User: How can a nanobody grip a site that mixes an exposed strand edge and small hydrophobic side chains with charged helix surfaces? The target is a DUF2007 domain-containing protein from Clostridia.

Target sequence: MNGMALLAVVYPPEDSIIEGVLQTAGIKVLKLRESIAPVEGIAIGPLAEIKIYVPEDQLQTARDILSWAQQ

Starting nanobody: QVQLVESGGGSVQAGGSLRLSCAASGSTSYIFVMGWFRQAPGKEREGVAALNRLTGRTYYADSVKGRFTVSLDNAKNTVYLQMNSLKPEDTALYYCAASEIITSAVFRPEEYDYWGQGTQVTVSA

Here is the predicted structure of the unmutated complex.
Amino acid sequence: MNGMALLAVVYPPEDSIIEGVLQTAGIKVLKLRESIAPVEGIAIGPLAEIKIYVPEDQLQTARDILSWAQQ
Amino acid sequence: QVQLVESGGGSVQAGGSLRLSCAASGSTSYIFVMGWFRQAPGKEREGVAALNRLTGRTYYADSVKGRFTVSLDNAKNTVYLQMNSLKPEDTALYYCAASEIITSAVFRPEEYDYWGQGTQVTVSA
């Protein structure tokens, strides 16, 4: 079973940018949005933290793609 | 594995300047964030400054903004912290940290995979 590996912990719109680059390269992306609802009864905040996961066997490829995009 | 080695700490009078260096060696290709933390005796470790290598974005704690500057020399895999207008409150052990996670939560120590041993900065009144 291929597990998922954490790639990034970001806020919008950085999550959409990273997702778009990886999807164009054919990498499956899972985004999990952290909510503050359990503590304060508020379900959604405008600056919610987003964790981006990719398949473990694609983690190195995802990092390579993003590193090359920087340069 | 990544090793981080800080240097440039020392003693200086208030109003003075110091430049800290953090040289990264080893498997550094996937280091996306580098940051500086500090810990004064009896206090919790706190974030000071950080740099995202992917975006070039820099981050500063409010207490140091305008006085400290973080920068990166990619060719040397070295991050710097220029500390100007130093105050006695800046006295602490300063740590370099590096992360393989592309994080915007740069002042959470839990986001960092590698840590240096620290370099002491002492600012006298």
């Amino acid at each position: 079973m291929n597990g998922m590996a954490l790639l990034a912990v970001v806020y919008p719109p950085e999550d959409s940018i990273i997702e778009g680059v990886l999807q164009t390269a054919g990498i499956k992306v899972l985004k999990l949005r952290e909510s503050i609802a359990p503590v304060e009864g508020i379900a959604i905040g405008p600056l919610a933290e987003i964790k981006i996961y990719v398949p473990e066997d694609q983690l190195q490829t995802a990092r390579d793609i993003l590193s090359w995009a920087q340069q | 594995q990544v090793q981080l080695v800080e240097s440039g700490g020392g003693s200086v009078q208030a109003g003075g300047s110091l430049r800290l260096s953090c040289a990264a060696s080893g498997s550094t290709s996937y280091i996306f964030v580098m940051g500086w933390f500090r810990q004064a005796p009896g206090k919790e470790r706190e974030g000071v400054a950080a740099l995202n290598r992917l975006t070039g974005r820099t981050y500063y704690a409010d207490s140091v903004k305008g006085r400290f500057t973080v920068s990166l020399d990619n060719a040397k895999n070295t991050v710097y912290l220029q500390m100007n207008s130093l105050k006695p409150e800046d006295t602490a052990l300063y740590y370099c940290a590096a992360s393989e996670i592309i994080t915007s939560a740069v002042f959470r120590p839990e986001e960092y995979d590698y840590w240096g041993q620290g370099t002491q900065v002492t600012v006298s009144a």

Expert: It has to satisfy backbone groups and charges while covering nonpolar surface. Initially, CDR3 residues Ile102 and Ser104 pair backbone to backbone with the target strand at Leu7 and Val9, and Arg108 forms a salt bridge with target Glu49. CDR1 lies against a helix, and CDR2's Leu54 meets target Gln70. Numbering is sequential along each chain. All structures and outcomes here come from computed predictions, not measurements.

User: What does p.Tyr30Ala do in CDR1?

Expert: It scores below the starting design. Tyr30 rests against target Gln60, Arg63 and Asp64 and hydrogen-bonds to Asp64, whereas alanine reaches only Arg63. Losing both the ring and its polar group probably explains the drop.

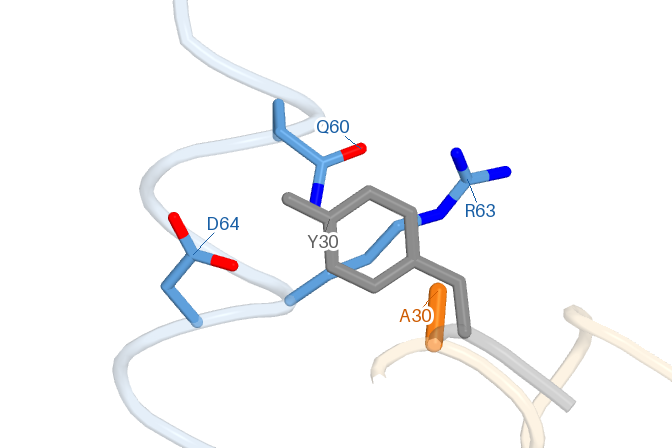
p.Tyr30Ala beside target Gln60, Arg63 and Asp64, with the old side chain gray, the new one orange and target residues blue. The close-ups each come from a single predicted structure, whose polar contacts are dashed; some don't hold up in repeat predictions, and the text doesn't count them.

User: And p.Tyr30His?

Expert: This candidate outperforms the start in silico and becomes the current lead. Histidine still lies against target Gln60 and Arg63, and hydrogen-bonds to Gln60 as well as Asp64. A compact polar ring seems to suit this polar stretch of helix.

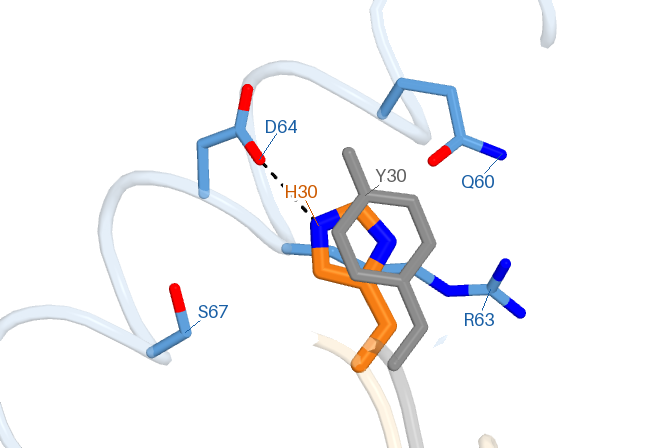
p.Tyr30His with target Gln60, Arg63, Asp64 and Ser67.

User: What about p.Asn52Arg in CDR2?

Expert: Predicted binding is improved, so Arg52 joins His30 in the current lead. Asparagine has no lasting target contact, while the longer, positively charged arginine forms a salt bridge with target Glu14, the likely source of the gain. Binder Ile102 also picks up target Leu66.

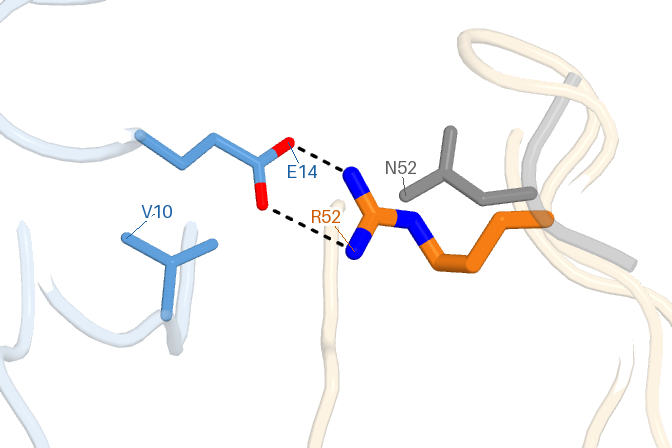
p.Asn52Arg with target Val10 and Glu14.

User: How does p.Glu111Ile fare in CDR3?

Expert: It comes out behind in the prediction. Glu111 only grazes target Val9, and isoleucine finds no stable partner. Binder Thr103 gains contact with target Val9 while Ser104 loses target Tyr11, but these shifts do not clearly explain the result.

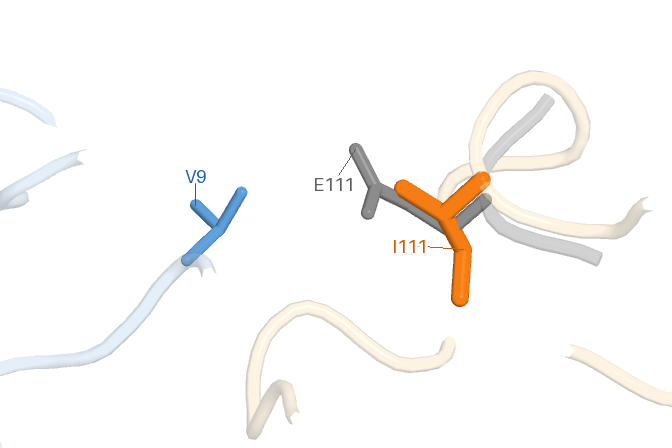
p.Glu111Ile near target Val9.

User: What happens with p.Arg108Ala?

Expert: It scores far below the current lead. Alanine cannot reproduce this CDR3 arginine's salt bridge to target Glu49, and the nanobody can no longer be placed reliably. The charge pair may help position the loop.

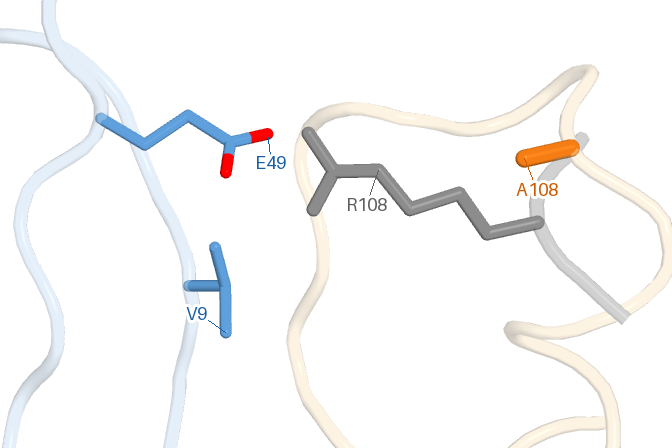
p.Arg108Ala with target Val9 and Glu49.

User: And p.Thr103Val, also in CDR3?

Expert: Predicted binding is sharply reduced. Either side chain merely brushes target Val9. Binder Ile102 trades target Leu66 for Ile18, and nearby CDR3 residues gain packing on the strand. The contacts leave so large a loss unexplained, though threonine's hydroxyl might support the loop's shape.

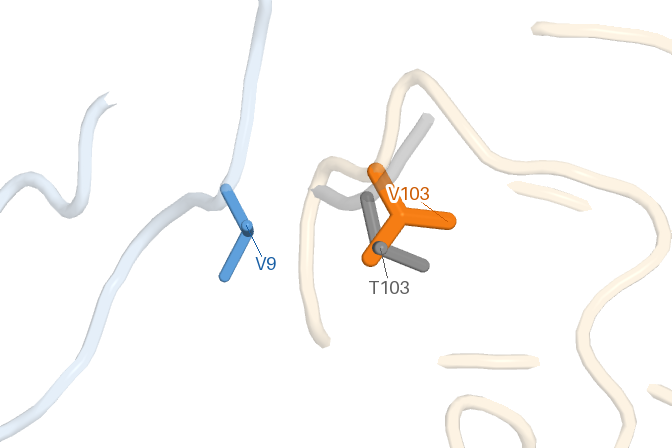
p.Thr103Val beside target Val9.

User: What about combining p.Phe32Trp, p.Arg53Ser, p.Ile101Pro and p.Arg108Leu?

Expert: The candidate underperforms badly in silico, with no dependable binding arrangement. In the current lead, Phe32 meets target Arg63, Arg53 skims target Gln70, Ile101 covers target Leu6 and Ala8, and Arg108 pairs with target Glu49. Losing that salt bridge could be enough, and proline might distort the neighbouring strand pairing, but their effects cannot be separated here.

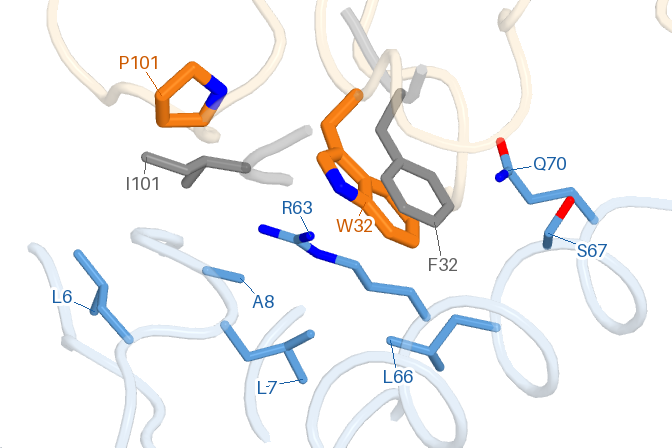
p.Phe32Trp and p.Ile101Pro with target Leu6, Leu7, Ala8, Arg63, Leu66, Ser67 and Gln70.

User: How does p.Arg108Phe do alone?

Expert: It falls far behind in the prediction. The salt bridge to target Glu49 disappears, and phenylalanine makes no persistent contact in its place. With both a small and a bulky neutral replacement faring poorly, charge looks more important here than size.

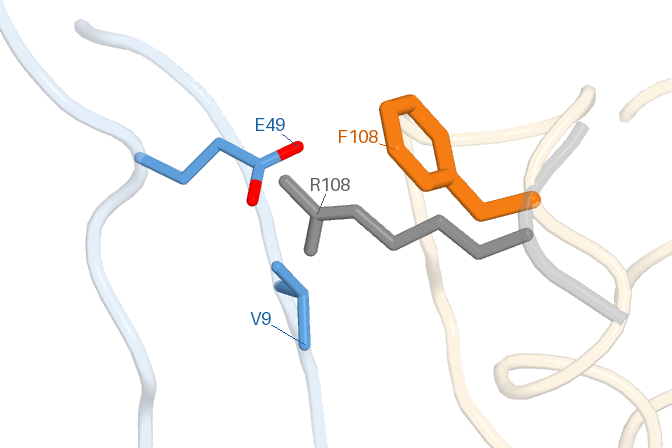
p.Arg108Phe with target Val9 and Glu49.

User: What comes of p.His30Tyr, p.Val33Ile, p.Arg57Ile and p.Ile101Arg together?

Expert: This candidate comes out ahead in the prediction, and all four mutations enter the current lead. The restored Tyr30 hydrogen-bonds to target Asp64 and lies against Asp64 and Ser67 instead of Gln60 and Arg63. Binder position 33 stays out of contact, Ile57 lightly touches target Glu14, and Arg101 gives up isoleucine's packing on target Leu6 and Ala8.

Elsewhere, binder Ser29 and Ile31 gain backbone hydrogen bonds to target Gln70, and Arg52 adds packing against target Glu14. Target Arg63 loses its packing with binder Phe32 and its salt bridge with Glu100, while target Leu7 loses its backbone pairing with binder Ile102. The grip seems to shift toward the target's C-terminus, though no single mutation can take the credit.

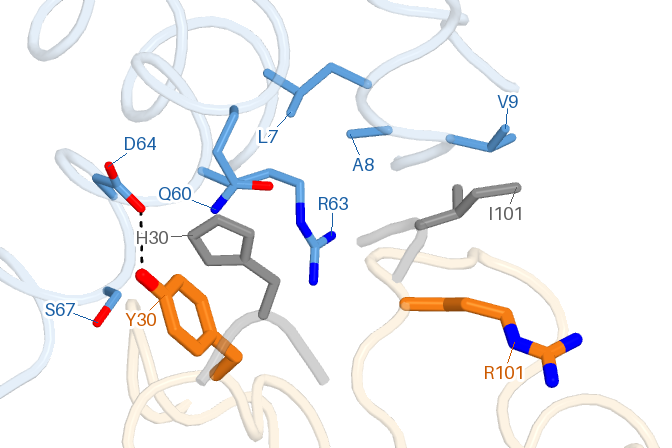
p.His30Tyr and p.Ile101Arg with target Leu7, Ala8, Val9, Gln60, Arg63, Asp64 and Ser67.

User: What does p.Ser104Thr do in CDR3?

Expert: Predicted binding is essentially unchanged, so serine stays. Threonine preserves the backbone pairing with target Val9 and the hydrogen bond to Glu49, and adds packing on target Val10. The shared hydroxyl may be why the two behave alike.

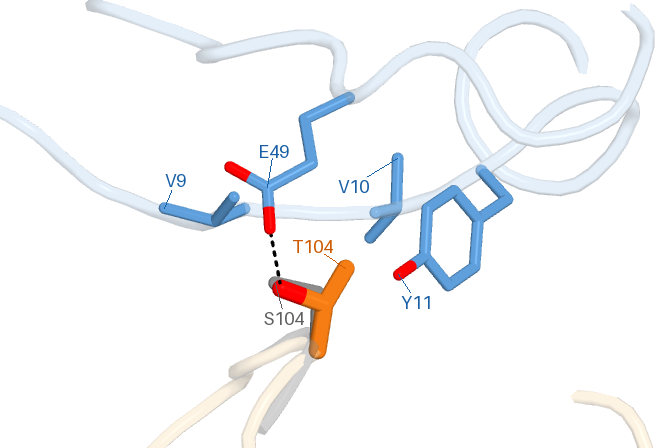
p.Ser104Thr with target Val9, Val10, Tyr11 and Glu49.

User: And p.Ile31Val, p.Arg52Leu, p.Ser104Thr and p.Glu111Val as a set?

Expert: They score far below the current lead. Leu52 still touches target Glu14 but cannot form a salt bridge, and binder positions 29 and 31 lose their backbone hydrogen bonds to target Gln70. Thr104 keeps its strand pairing but loses target Glu49, while position 111 remains out of contact. Since Thr104 is tolerated alone, suspicion falls on the other mutations or their combination.

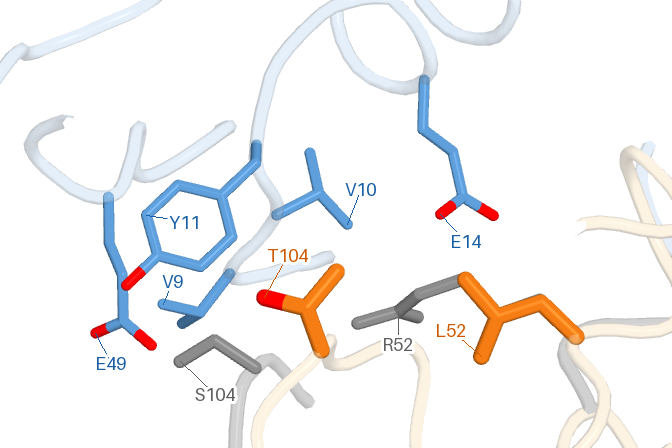
p.Ser104Thr and p.Arg52Leu with target Val9, Val10, Tyr11, Glu14 and Glu49.

User: How about p.Leu54Val in CDR2?

Expert: Predicted binding is greatly reduced. Leu54 nestles against target Ala69 and Gln70 and makes a backbone hydrogen bond to Gln70. Valine touches target Leu66 and Gln70 but loses both Ala69 and that bond. Its shorter, beta-branched shape may seat the loop less well at the helix end.

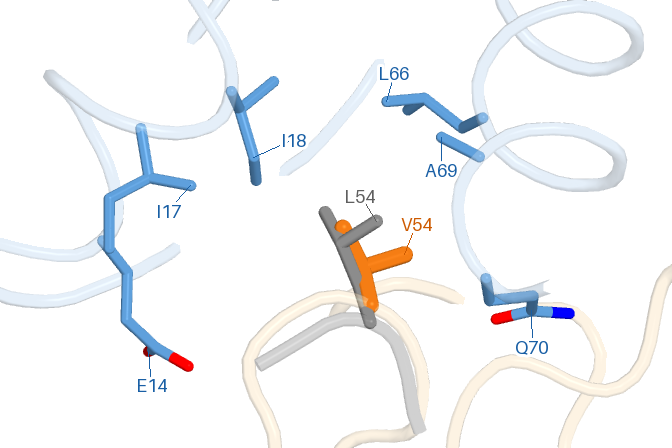
p.Leu54Val with target Glu14, Ile17, Ile18, Leu66, Ala69 and Gln70.

User: What does p.Ile102Tyr change in CDR3?

Expert: It scores about level with the current lead, which keeps isoleucine. Tyrosine retains the contact with target Ala8 and backbone pairing with Val9, reaches target Val10, Glu14, Ile18 and Leu66, and hydrogen-bonds to Glu14. Binder Phe32 loses target Ser67. There is apparently room for a ring, but broader contact need not improve a prediction.

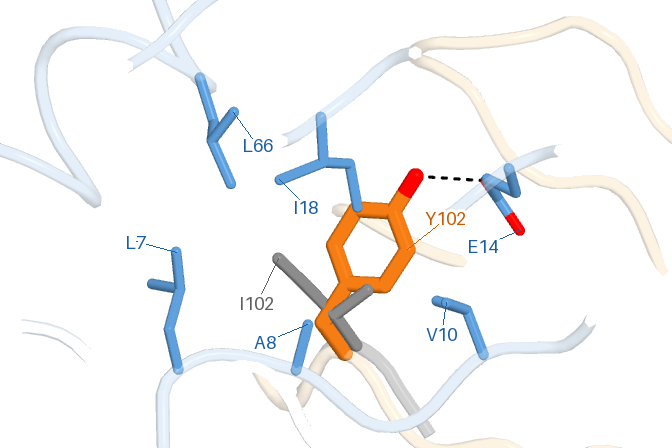
p.Ile102Tyr with target Leu7, Ala8, Val10, Glu14, Ile18 and Leu66.

User: What if p.Tyr30Trp, p.Phe32Ile, p.Leu54Val and p.Ile102Tyr are combined?

Expert: The candidate underperforms heavily in silico, and its placement is too uncertain to assign new contacts. It alters Tyr30, Phe32 and Leu54, which together cover the target helix from Asp64 to Gln70. Val54 is costly alone and Tyr102 is tolerated alone, but the contribution of the CDR1 mutations is unknown.

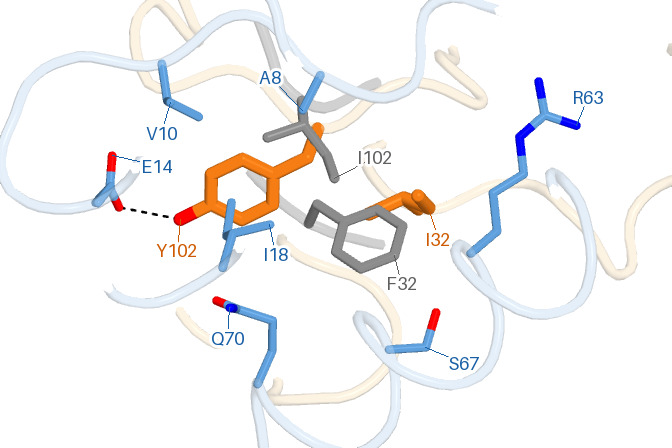
p.Ile102Tyr and p.Phe32Ile with target Ala8, Val10, Glu14, Ile18, Arg63, Ser67 and Gln70.

User: And p.Tyr30Gly, p.Arg52Tyr, p.Thr55Ser and p.Ile57Arg?

Expert: The prediction puts this candidate far behind. Gly30 loses the packing and hydrogen bond with target Asp64, and Tyr52 lies against target Val10 and Glu14 without a salt bridge. Ser55 exchanges packing on target Glu14 and Ile17 for a hydrogen bond to Glu14, while Arg57 meets target Pro13. The new contacts plausibly fail to offset the missing CDR1 ring and CDR2 charge pair.

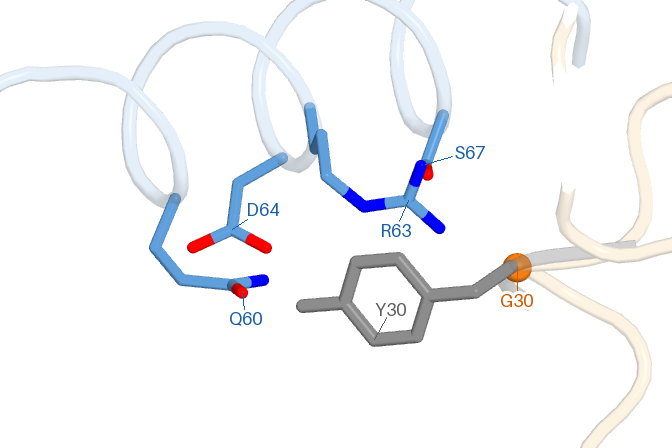
p.Tyr30Gly with target Gln60, Arg63, Asp64 and Ser67.

User: How do p.Phe32Tyr, p.Arg52Ser, p.Glu100Leu and p.Ser104Ile fare together?

Expert: They score far below the current lead. Ser52 loses target Glu14, and Leu100 loses the backbone hydrogen bond to target Arg63. Ile104 still pairs with target Val9 but no longer engages Glu49. Tyr32 gains a hydrogen bond to the backbone of target Arg63 while leaving Ser67. Lost polar contacts with the target's glutamates are a plausible cause, though no mutation is isolated.

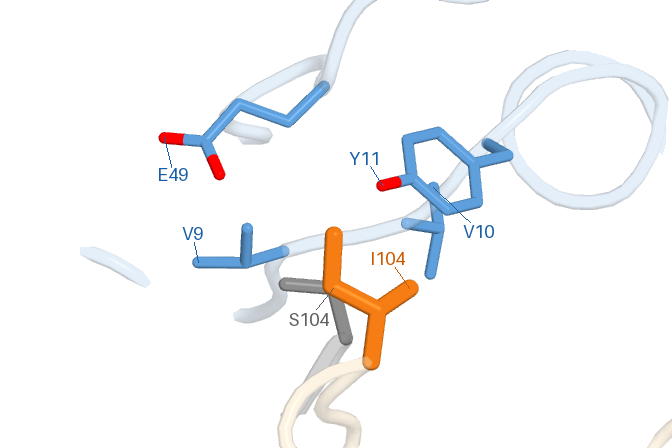
p.Ser104Ile with target Val9, Val10, Tyr11 and Glu49.

User: Which design comes out best overall?

Expert: The one carrying p.Val33Ile, p.Asn52Arg, p.Arg57Ile and p.Ile101Arg, with position 30 back at tyrosine. It scores far above the start, and its interface is predicted with confidence.

Final nanobody: QVQLVESGGGSVQAGGSLRLSCAASGSTSYIFIMGWFRQAPGKEREGVAALRRLTGITYYADSVKGRFTVSLDNAKNTVYLQMNSLKPEDTALYYCAASERITSAVFRPEEYDYWGQGTQVTVSA

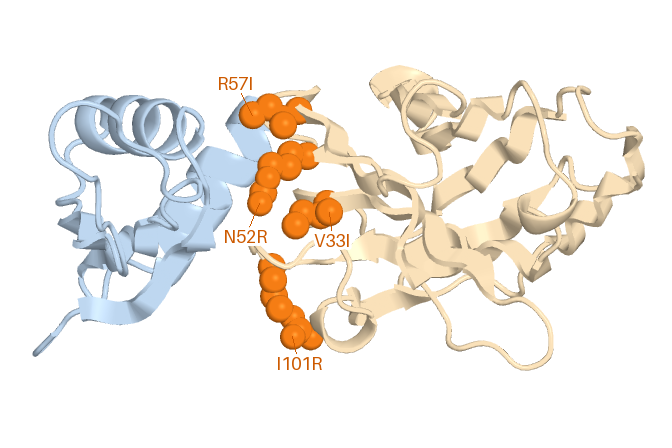
The final complex, with the target pale blue, the binder pale orange and side chains that differ from the start as orange spheres.

User: So what does this target want from a binder?

Expert: The predictions favor a CDR3 that pairs with the backbone of target Val9 through binder positions 102 and 104. Isoleucine or tyrosine serves at 102, and a small hydroxyl-bearing residue, serine or threonine, at 104, where it also engages target Glu49.

They also favor positive charge near the target's glutamates. Binder Arg52, paired with target Glu14, improves predicted binding on its own. Arg108 looks worth keeping because every replacement tried scores far lower, although its salt bridge to target Glu49 is not among the final model's steady contacts.

Along the target's C-terminal helix, the predictions prefer a hydrogen-bonding ring at binder position 30, histidine or tyrosine depending on context, and leucine at 54. Binder Phe32 adds packing there, while the CDR1 and CDR2 backbones hold target Gln70.

The changes to avoid, by these predictions, are stripping the ring from binder position 30, neutralizing 52 or 108, and making 111 hydrophobic. Even conservative-looking swaps need care, since valine at either 54 or 103 sharply reduces predicted binding.